Changing a nanobody against a DUF4911 protein

The target is a DUF4911 domain-containing protein from a Syntrophobacteraceae bacterium.

Target sequence: MPDVIPTHCTVWHLIIRPREIHFLRFILEAYEGVATLTTLEPKLGLIRLNIARGCEGEVEMILKGEEGRLQYRFMQTARVGSHPRGASS

Starting nanobody, numbered sequentially along the chain: QVQLVESGGGLVQAGGTLKLSCAASGSDIEFLLRAWYRQAPGKQRELVASIYINDGTHYADSVKGRFTISKDNAENTLYLRMNSLKPEDTAVYYCKALDDSYNIARDYWGQGTQVTVSS

A model of the two together, with the target as the first chain:
Amino acid sequence: MPDVIPTHCTVWHLIIRPREIHFLRFILEAYEGVATLTTLEPKLGLIRLNIARGCEGEVEMILKGEEGRLQYRFMQTARVGSHPRGASS
Amino acid sequence: QVQLVESGGGLVQAGGTLKLSCAASGSDIEFLLRAWYRQAPGKQRELVASIYINDGTHYADSVKGRFTISKDNAENTLYLRMNSLKPEDTAVYYCKALDDSYNIARDYWGQGTQVTVSS
């Protein structure tokens, strides 16, 4: 995205219901500049969200508000930076 | 510079077992997704099984319970163990890896390995 600076962008990878990718993209576009959605594997519902700096809470509220429809799941739910999943832990 | 190389294909009788391997070289990238696809003569390539970076898996209905996808991160290798093989499983099997580092989605494909299941 030309308006998003990569070093200030938060990236989330999610699995959602494949048929709801269009719906989530439409909602995010309605919240001008909050995030962009890139489809990585359409059959699996694998997407990337590029979230504008400081908009993480708004995107979380959007996802939570549509939880039943989207059935979203974070790909890296281990939050790699806080508690590495490593086999020993 | 990432290269995927499949191996382990061959001729096997119905009911048999094969284990396919896909070694990734030229990178220590942690792939967001790795998958096996197959293409039978005269048919479109179809997804067989996938494994995500978080170890979640997905299987096509036609192979559930018979095939198992796994990975070995230390060897940078993807596996497909195929049990109870049927003539209908005859196809060229392809390995795919998806990297999405730096906001650039890149697909990598192997050359394919032939699996032939005879009755």

All structures here were generated by models, and all binding effects were predicted from them rather than measured.

The first mutant was L32->Y + N103->S + A105->M. The binder's L32, in CDR1, packed against target H13 and L46. In CDR3, N103 hydrogen-bonded to target R48 and N50, and A105 grazed target L40. Predicted engagement of the target waned sharply from the start. No reliable bound arrangement emerged, so the cause could not be located.

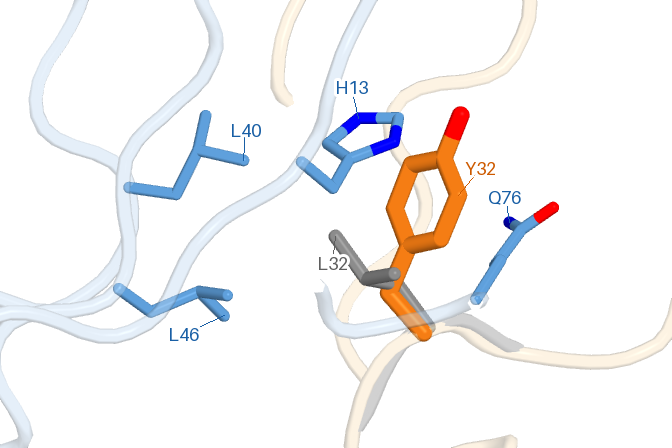
L32->Y laid onto the earlier pose near target H13 and L46, with the old side chain gray, the new one orange and target residues blue. Dashes in these pictures mark polar contacts in a single prediction; a bond that most other predictions lack is treated as absent in the text.

In L33->I + K96->P + L98->F, the original L33 of CDR1 rested on target E41, L44 and L46. In CDR3, K96 formed a salt bridge with target E41, and L98 brushed target L40 and L46. These substitutions greatly reduced predicted affinity and left the pose uncertain. Proline cannot form a salt bridge and restricts the backbone, which may have contributed.

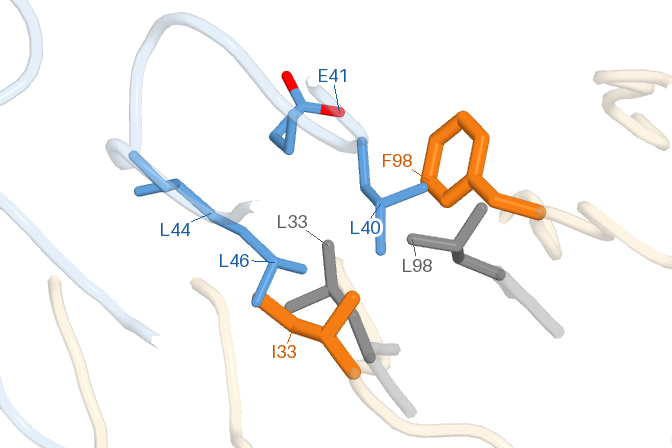
L33->I and L98->F on the earlier pose, near target E41, L44 and L46.

Next came S50->G + D55->K + L98->R. In CDR2, S50 just reached target L44 and D55 had no stable partner, while L98 lay near the target's leucines. Of the two, the starting design and this mutant, the better predicted binder was by far the starting design. The mutant had no dependable pose. A charged arginine beside those leucines was one possible liability.

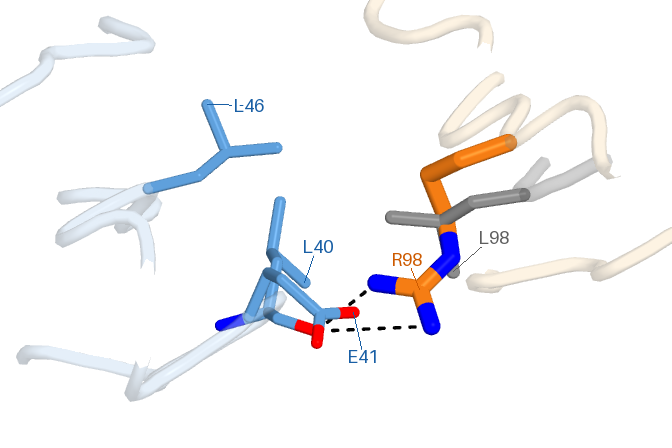
L98->R beside target L40, E41 and L46.

The mutant L32->D + S50->G + I53->F altered the leucine on target H13 and L46 and two CDR2 residues that only skimmed target L44 and Q76, respectively. What it did, basically, was leave predicted binding about as it was, and the starting design was kept. The pose shifted: D32 met target T77 and hydrogen-bonded to the backbone of A78, F53 packed along target Q76, T77 and A78, and G50 had no lasting contact. New contacts may have offset those lost.

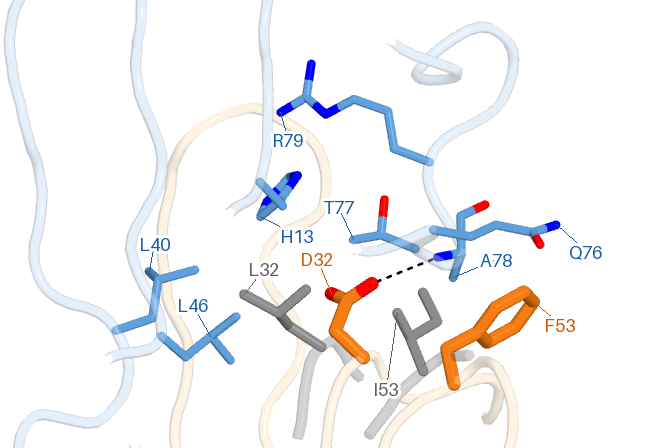
L32->D and I53->F with target H13, L46 and Q76 to A78.

L32->G + D55->E + D100->E involved the same leucine, the free D55, and a CDR3 aspartate that hydrogen-bonded to target H13, packed on L40 and formed a salt bridge with R48. My guess from the predictions is that this greatly weakened binding. No trustworthy pose was found. Glycine removes a packing side chain and glutamate carries its charge farther out, so either could have hurt.

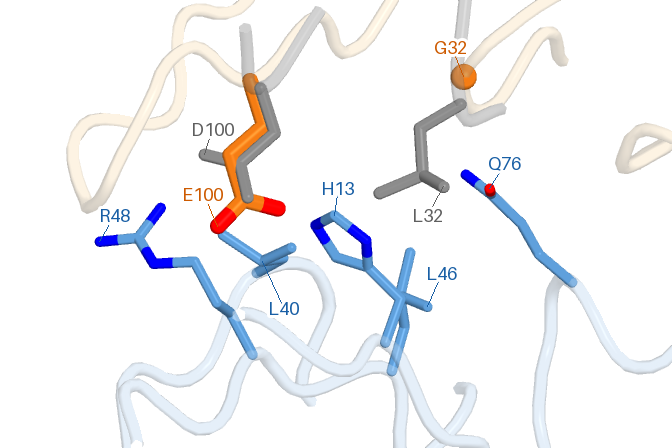
D100->E and L32->G on the earlier pose, near target H13, L46 and R48.

In Y52->F + N103->D + I104->R, the old Y52 of CDR2 lay on target I15, L44 and M75, N103 bonded to target R48 and N50, and I104 grazed R48. Predicted engagement intensified, and this became the best design so far. F52 kept the hydrophobic packing, and R104 remained peripheral. D103 retained the hydrogen bonds and added salt bridges to target R48 and R79, packing on R48 and G81, and a bond to the backbone of S82. The binder's D100 also engaged target R79. Negative charge between arginines was a plausible reason, though the changes came together.

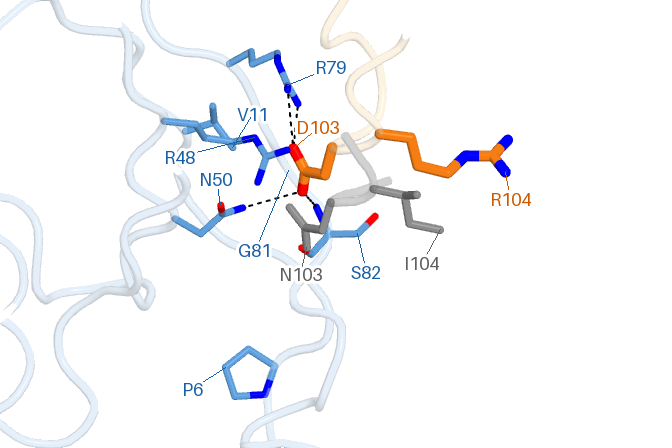
N103->D and I104->R with target R48, N50, R79 and S82.

Y102->D changed a single CDR3 residue that lightly touched target R79. The substitution enhanced predicted affinity and was carried forward. D102 touched R79 just as lightly, so the contacts did not explain the gain. Attraction to the target's arginines, which can act without a direct salt bridge, was one possibility.

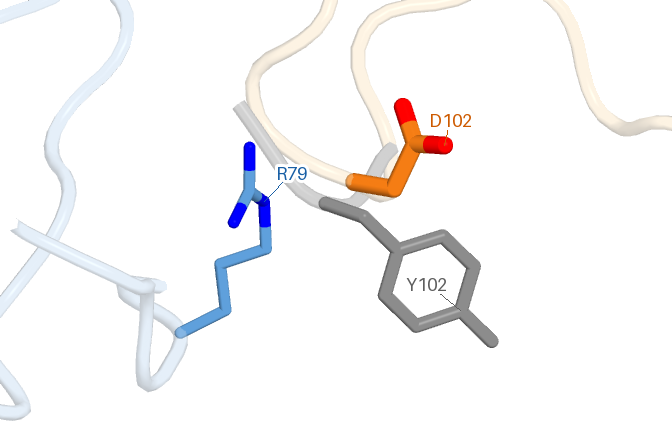
Y102->D beside target R79.

For S50->F + H58->R + D102->E, the binder's S50 had skimmed target L44, H58 in CDR2 had packed against it, and D102 had grazed target R79. Between the best design so far and this mutant, the predictions strongly preferred the former. The mutant could not be placed reliably. Added bulk and charge around target L44 may have been hard to accommodate.

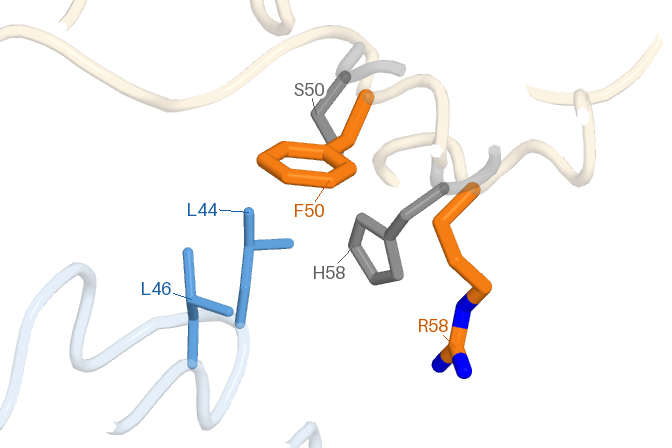
S50->F and H58->R on the earlier pose, near target L44 and L46.

F52->M + H58->I + S101->W followed. In the best design so far, F52 covered target I15, L44, L46 and M75, H58 met target L44, and S101 in CDR3 brushed target R79. What these changes did, basically, was reduce predicted binding. I58 still packed on L44 and W101 found no stable partner, while M52 reached only target I15 and M75. A flexible chain probably covered this hydrophobic patch less well than a broad ring.

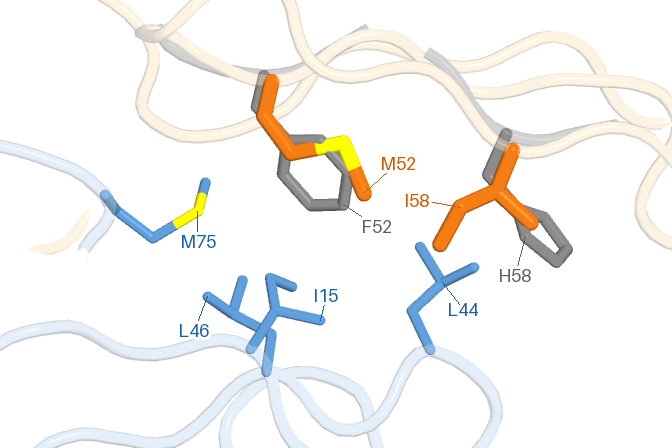
F52->M and H58->I with target I15, L44, L46 and M75.

In L32->Y + L98->N + D100->P, the two leucines had bordered target L46, and D100 had bonded to target H13, R48 and R79. My reading of the predictions is that binding weakened greatly. There was no credible pose to inspect, but proline could not have supplied the aspartate's charge or its side-chain hydrogen bonding.

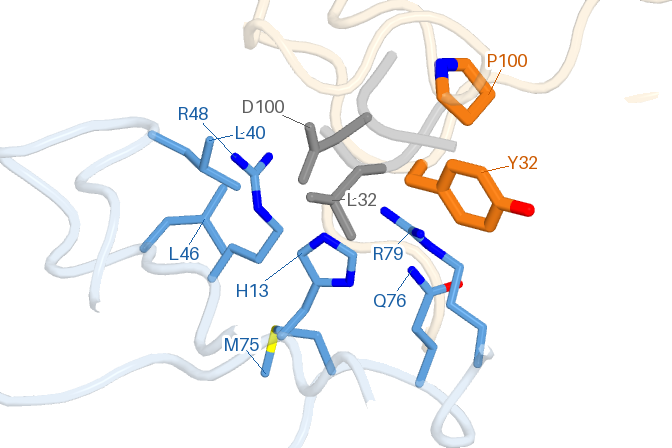
D100->P and L32->Y on the earlier pose, near target H13, R48 and R79.

L32->Y + F52->M + N54->S replaced the leucine on target H13 and L46, the ring on the hydrophobic patch, and a CDR2 asparagine resting on target M75. Modelled engagement waned. Y32 kept the leucine's partners and reached target Q76 and A78. However, M52 held only target L46 and M75, S54 merely grazed Q76, and the unchanged binder residue L33 lost its packing on target E41, L44 and L46. Gains at one position apparently did not repay losses nearby.

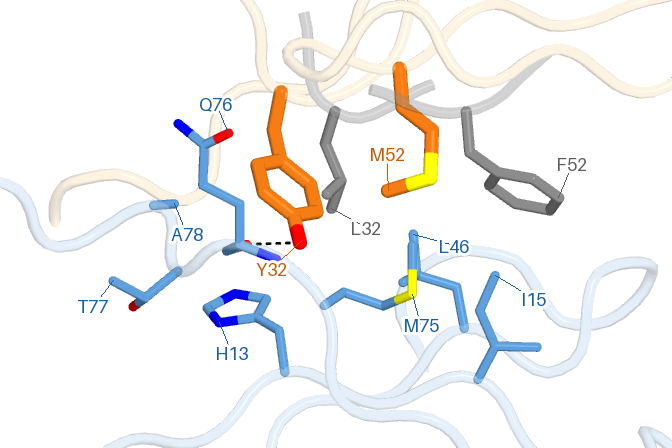
L32->Y and F52->M with target H13, L46, M75 and Q76.

F52->Y + D102->Y + D103->N restored three starting residues, replacing the phenylalanine on the hydrophobic patch, the aspartate near target R79, and the aspartate bridging target R48 and R79. The substitutions lowered predicted affinity. Y52 missed target L46, and Y102 had no stable contact. N103 still hydrogen-bonded to target R48 and N50 but could form no salt bridges, and the binder's D100 let go of R79. This again suggested that charge mattered. It also showed that R104, still present, could not sustain the gains alone.

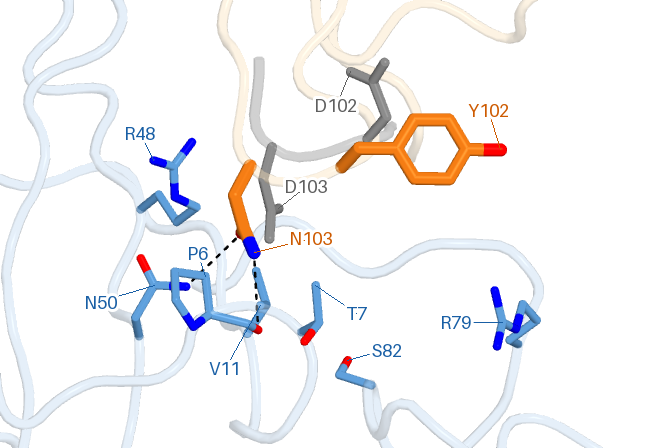
D103->N and D102->Y with target R48, N50 and R79.

S101->Y + D103->V + R104->Y changed the bridging aspartate and two neighbours that only brushed target R79 and R48, respectively. Of the two designs, the better predicted binder was the best design so far, by a wide margin. The pose moved, neither tyrosine made lasting contact, and V103 kept only its backbone bond to target R48. The binder's D100 again lost target R79. Hydrophobic side chains seemed poorly matched to this charged surface.

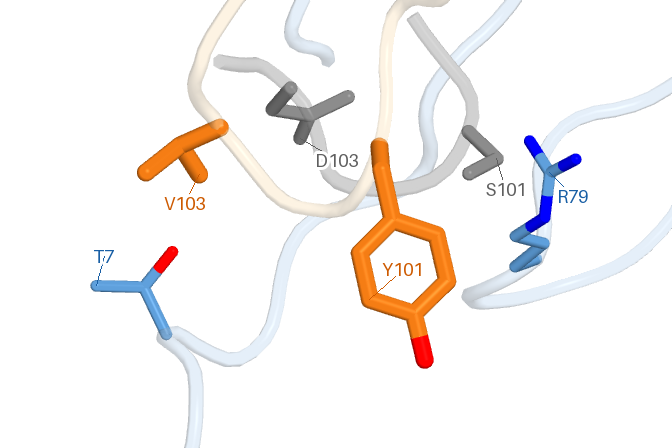
D103->V and S101->Y near target T7 and R79, with the old binder laid onto the new pose.

In G56->S + L98->I + S101->H, the original G56 of CDR2 had no regular partner, L98 skimmed target L40 and L46, and S101 skimmed target R79. What this did, basically, was boost predicted binding, giving a new best design so far. S56 grazed target R73, I98 grazed L40, E41 and L46, and H101 grazed R79. Such faint contacts did not explain the improvement or single out a change.

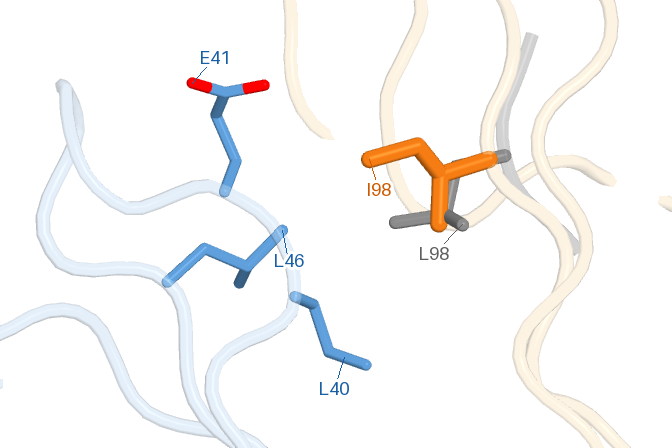
L98->I beside target L40, E41 and L46.

Next was L32->M + S50->M + R104->Q. The binder's L32 packed on target H13 and L46, S50 just reached target L44, and R104 by then had no stable contact. My guess, going by the predictions, is that binding became much weaker. No convincing pose was obtained. Like the earlier phenylalanine, methionine may have been too large at position 50, where glycine had once been tolerated.

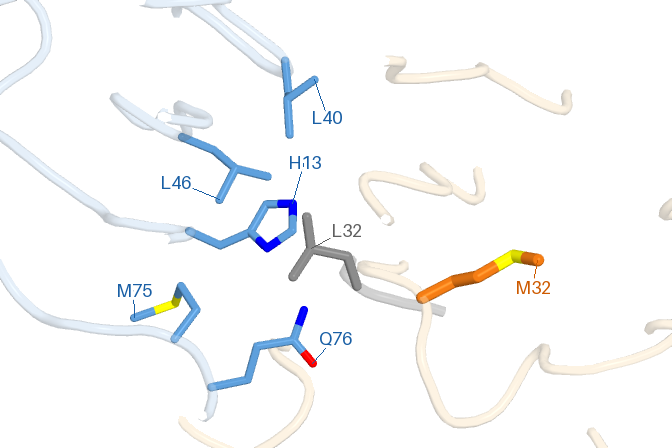
L32->M on the earlier pose, near target H13 and L46.

D103->S changed only the aspartate that bridged target R48 and R79 and hydrogen-bonded to N50 and the backbone of S82. Predicted engagement declined. S103 kept its packing and backbone bond with target R48 but lost the rest, and the binder's D100 lost R79 as well. This isolated the value of D103 and suggested that it also helped hold target R79 within reach of D100.

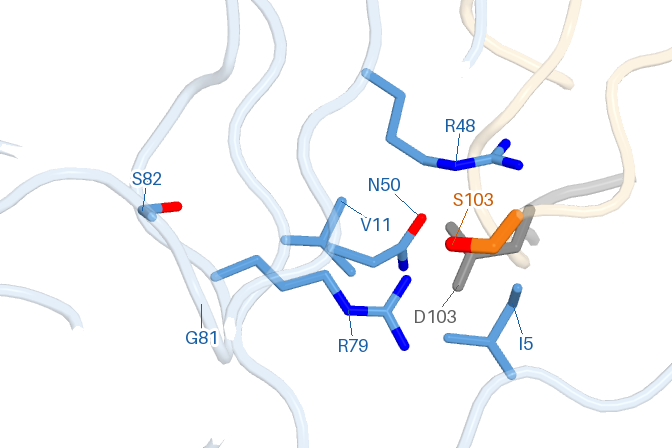
D103->S with target R48, N50, R79 and S82.

In L33->T + H101->E + A105->D, the old L33 rested on target E41, L44 and L46, H101 brushed target R79, and A105 brushed target L40 and R48. The substitutions sharply reduced predicted affinity, and the pose was unresolved. Smaller, polar threonine may have covered the target's leucines poorly. Extra negative charge in CDR3 was evidently no guarantee of improvement.

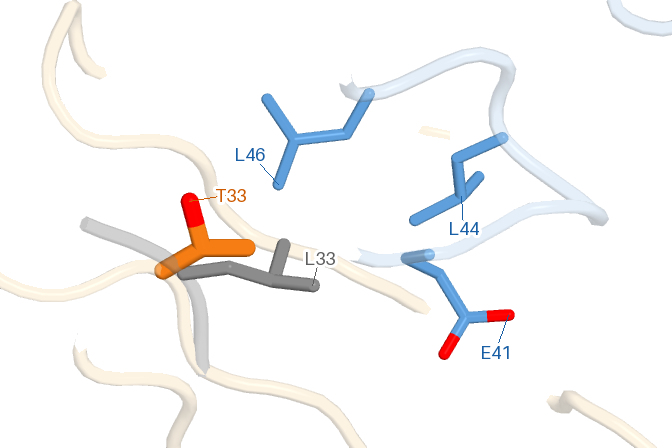
L33->T on the earlier pose, near target E41, L44 and L46.

F52->P changed only the ring lying across target I15, L44, L46 and M75. Of the two, this mutant and the best design so far, the latter was the better predicted binder. P52 retained target I15 and M75 but reached neither leucine. As with methionine, incomplete coverage was the likely cost, although proline could also have distorted the backbone.

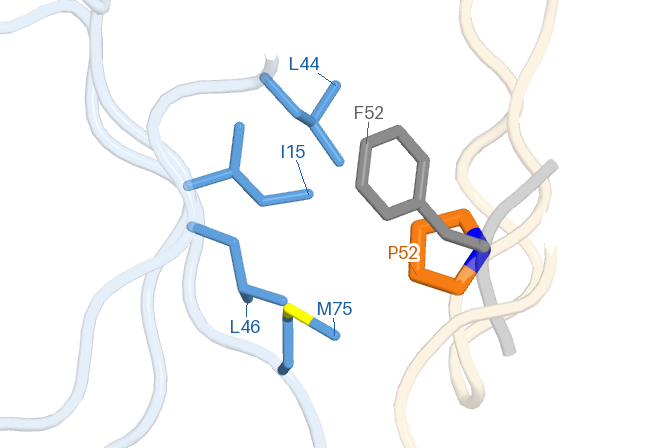
F52->P with target I15, L44, L46 and M75.

L32->H + I98->F + D103->E replaced the leucine on target H13 and L46, the isoleucine grazing target L40, E41 and L46, and the bridging aspartate. What it did, basically, was cut predicted binding severely. H32 moved to target M75 and F98 packed on L40 and L46, but the binder's L33 lost target L46 and its Y37 lost a hydrogen bond to target E41. E103 still met target R48 and N50 yet formed no salt bridges. The right charge at the wrong reach may have been part of the problem.

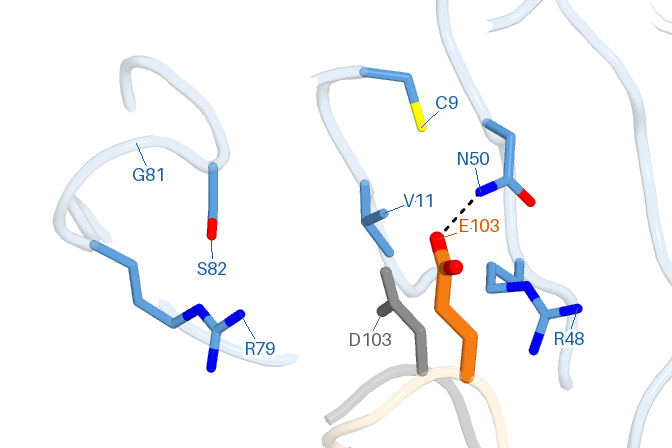
D103->E with target R48, N50, R79 and S82.

The best design overall carried Y52->F + G56->S + L98->I + S101->H + Y102->D + N103->D + I104->R. It was predicted to bind far better than the start, with a confidently modelled interface.

Final sequence: QVQLVESGGGLVQAGGTLKLSCAASGSDIEFLLRAWYRQAPGKQRELVASIFINDSTHYADSVKGRFTISKDNAENTLYLRMNSLKPEDTAVYYCKAIDDHDDRARDYWGQGTQVTVSS

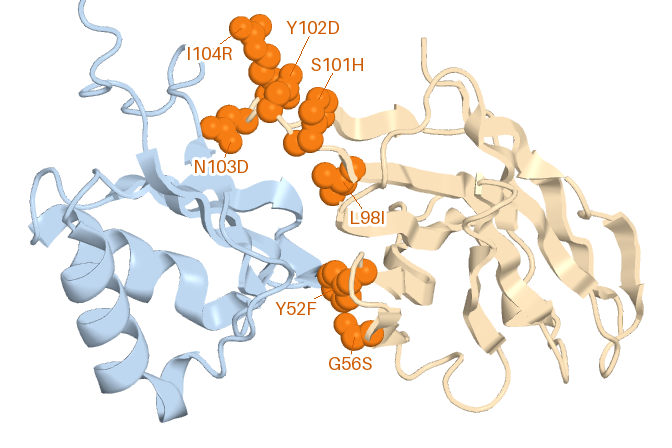
The final complex, with the target pale blue, the binder pale orange and the side chains that differ from the start as orange spheres.

The predictions favor a binder that serves two kinds of surface. The target's hydrophobic patch of I15, L44, L46 and M75 was best covered by phenylalanine at binder position 52, supported by L32, L33, L47, N54 and H58. Beside it, target E41 paired with the binder's K96 and Y37. The target's basic patch, R48 and R79, favored aspartates at binder positions 100 and 103, with another nearby at 102. Single changes supported F52, D102 and D103 directly, while the case for the other positions rested on contacts and combined changes.

The predictions argue against giving up the ring at binder position 52 or the short acidic side chain at 103. More tentatively, they disfavor bulk at 50, aromatic or polar residues at 98, and replacing L33, K96 or D100.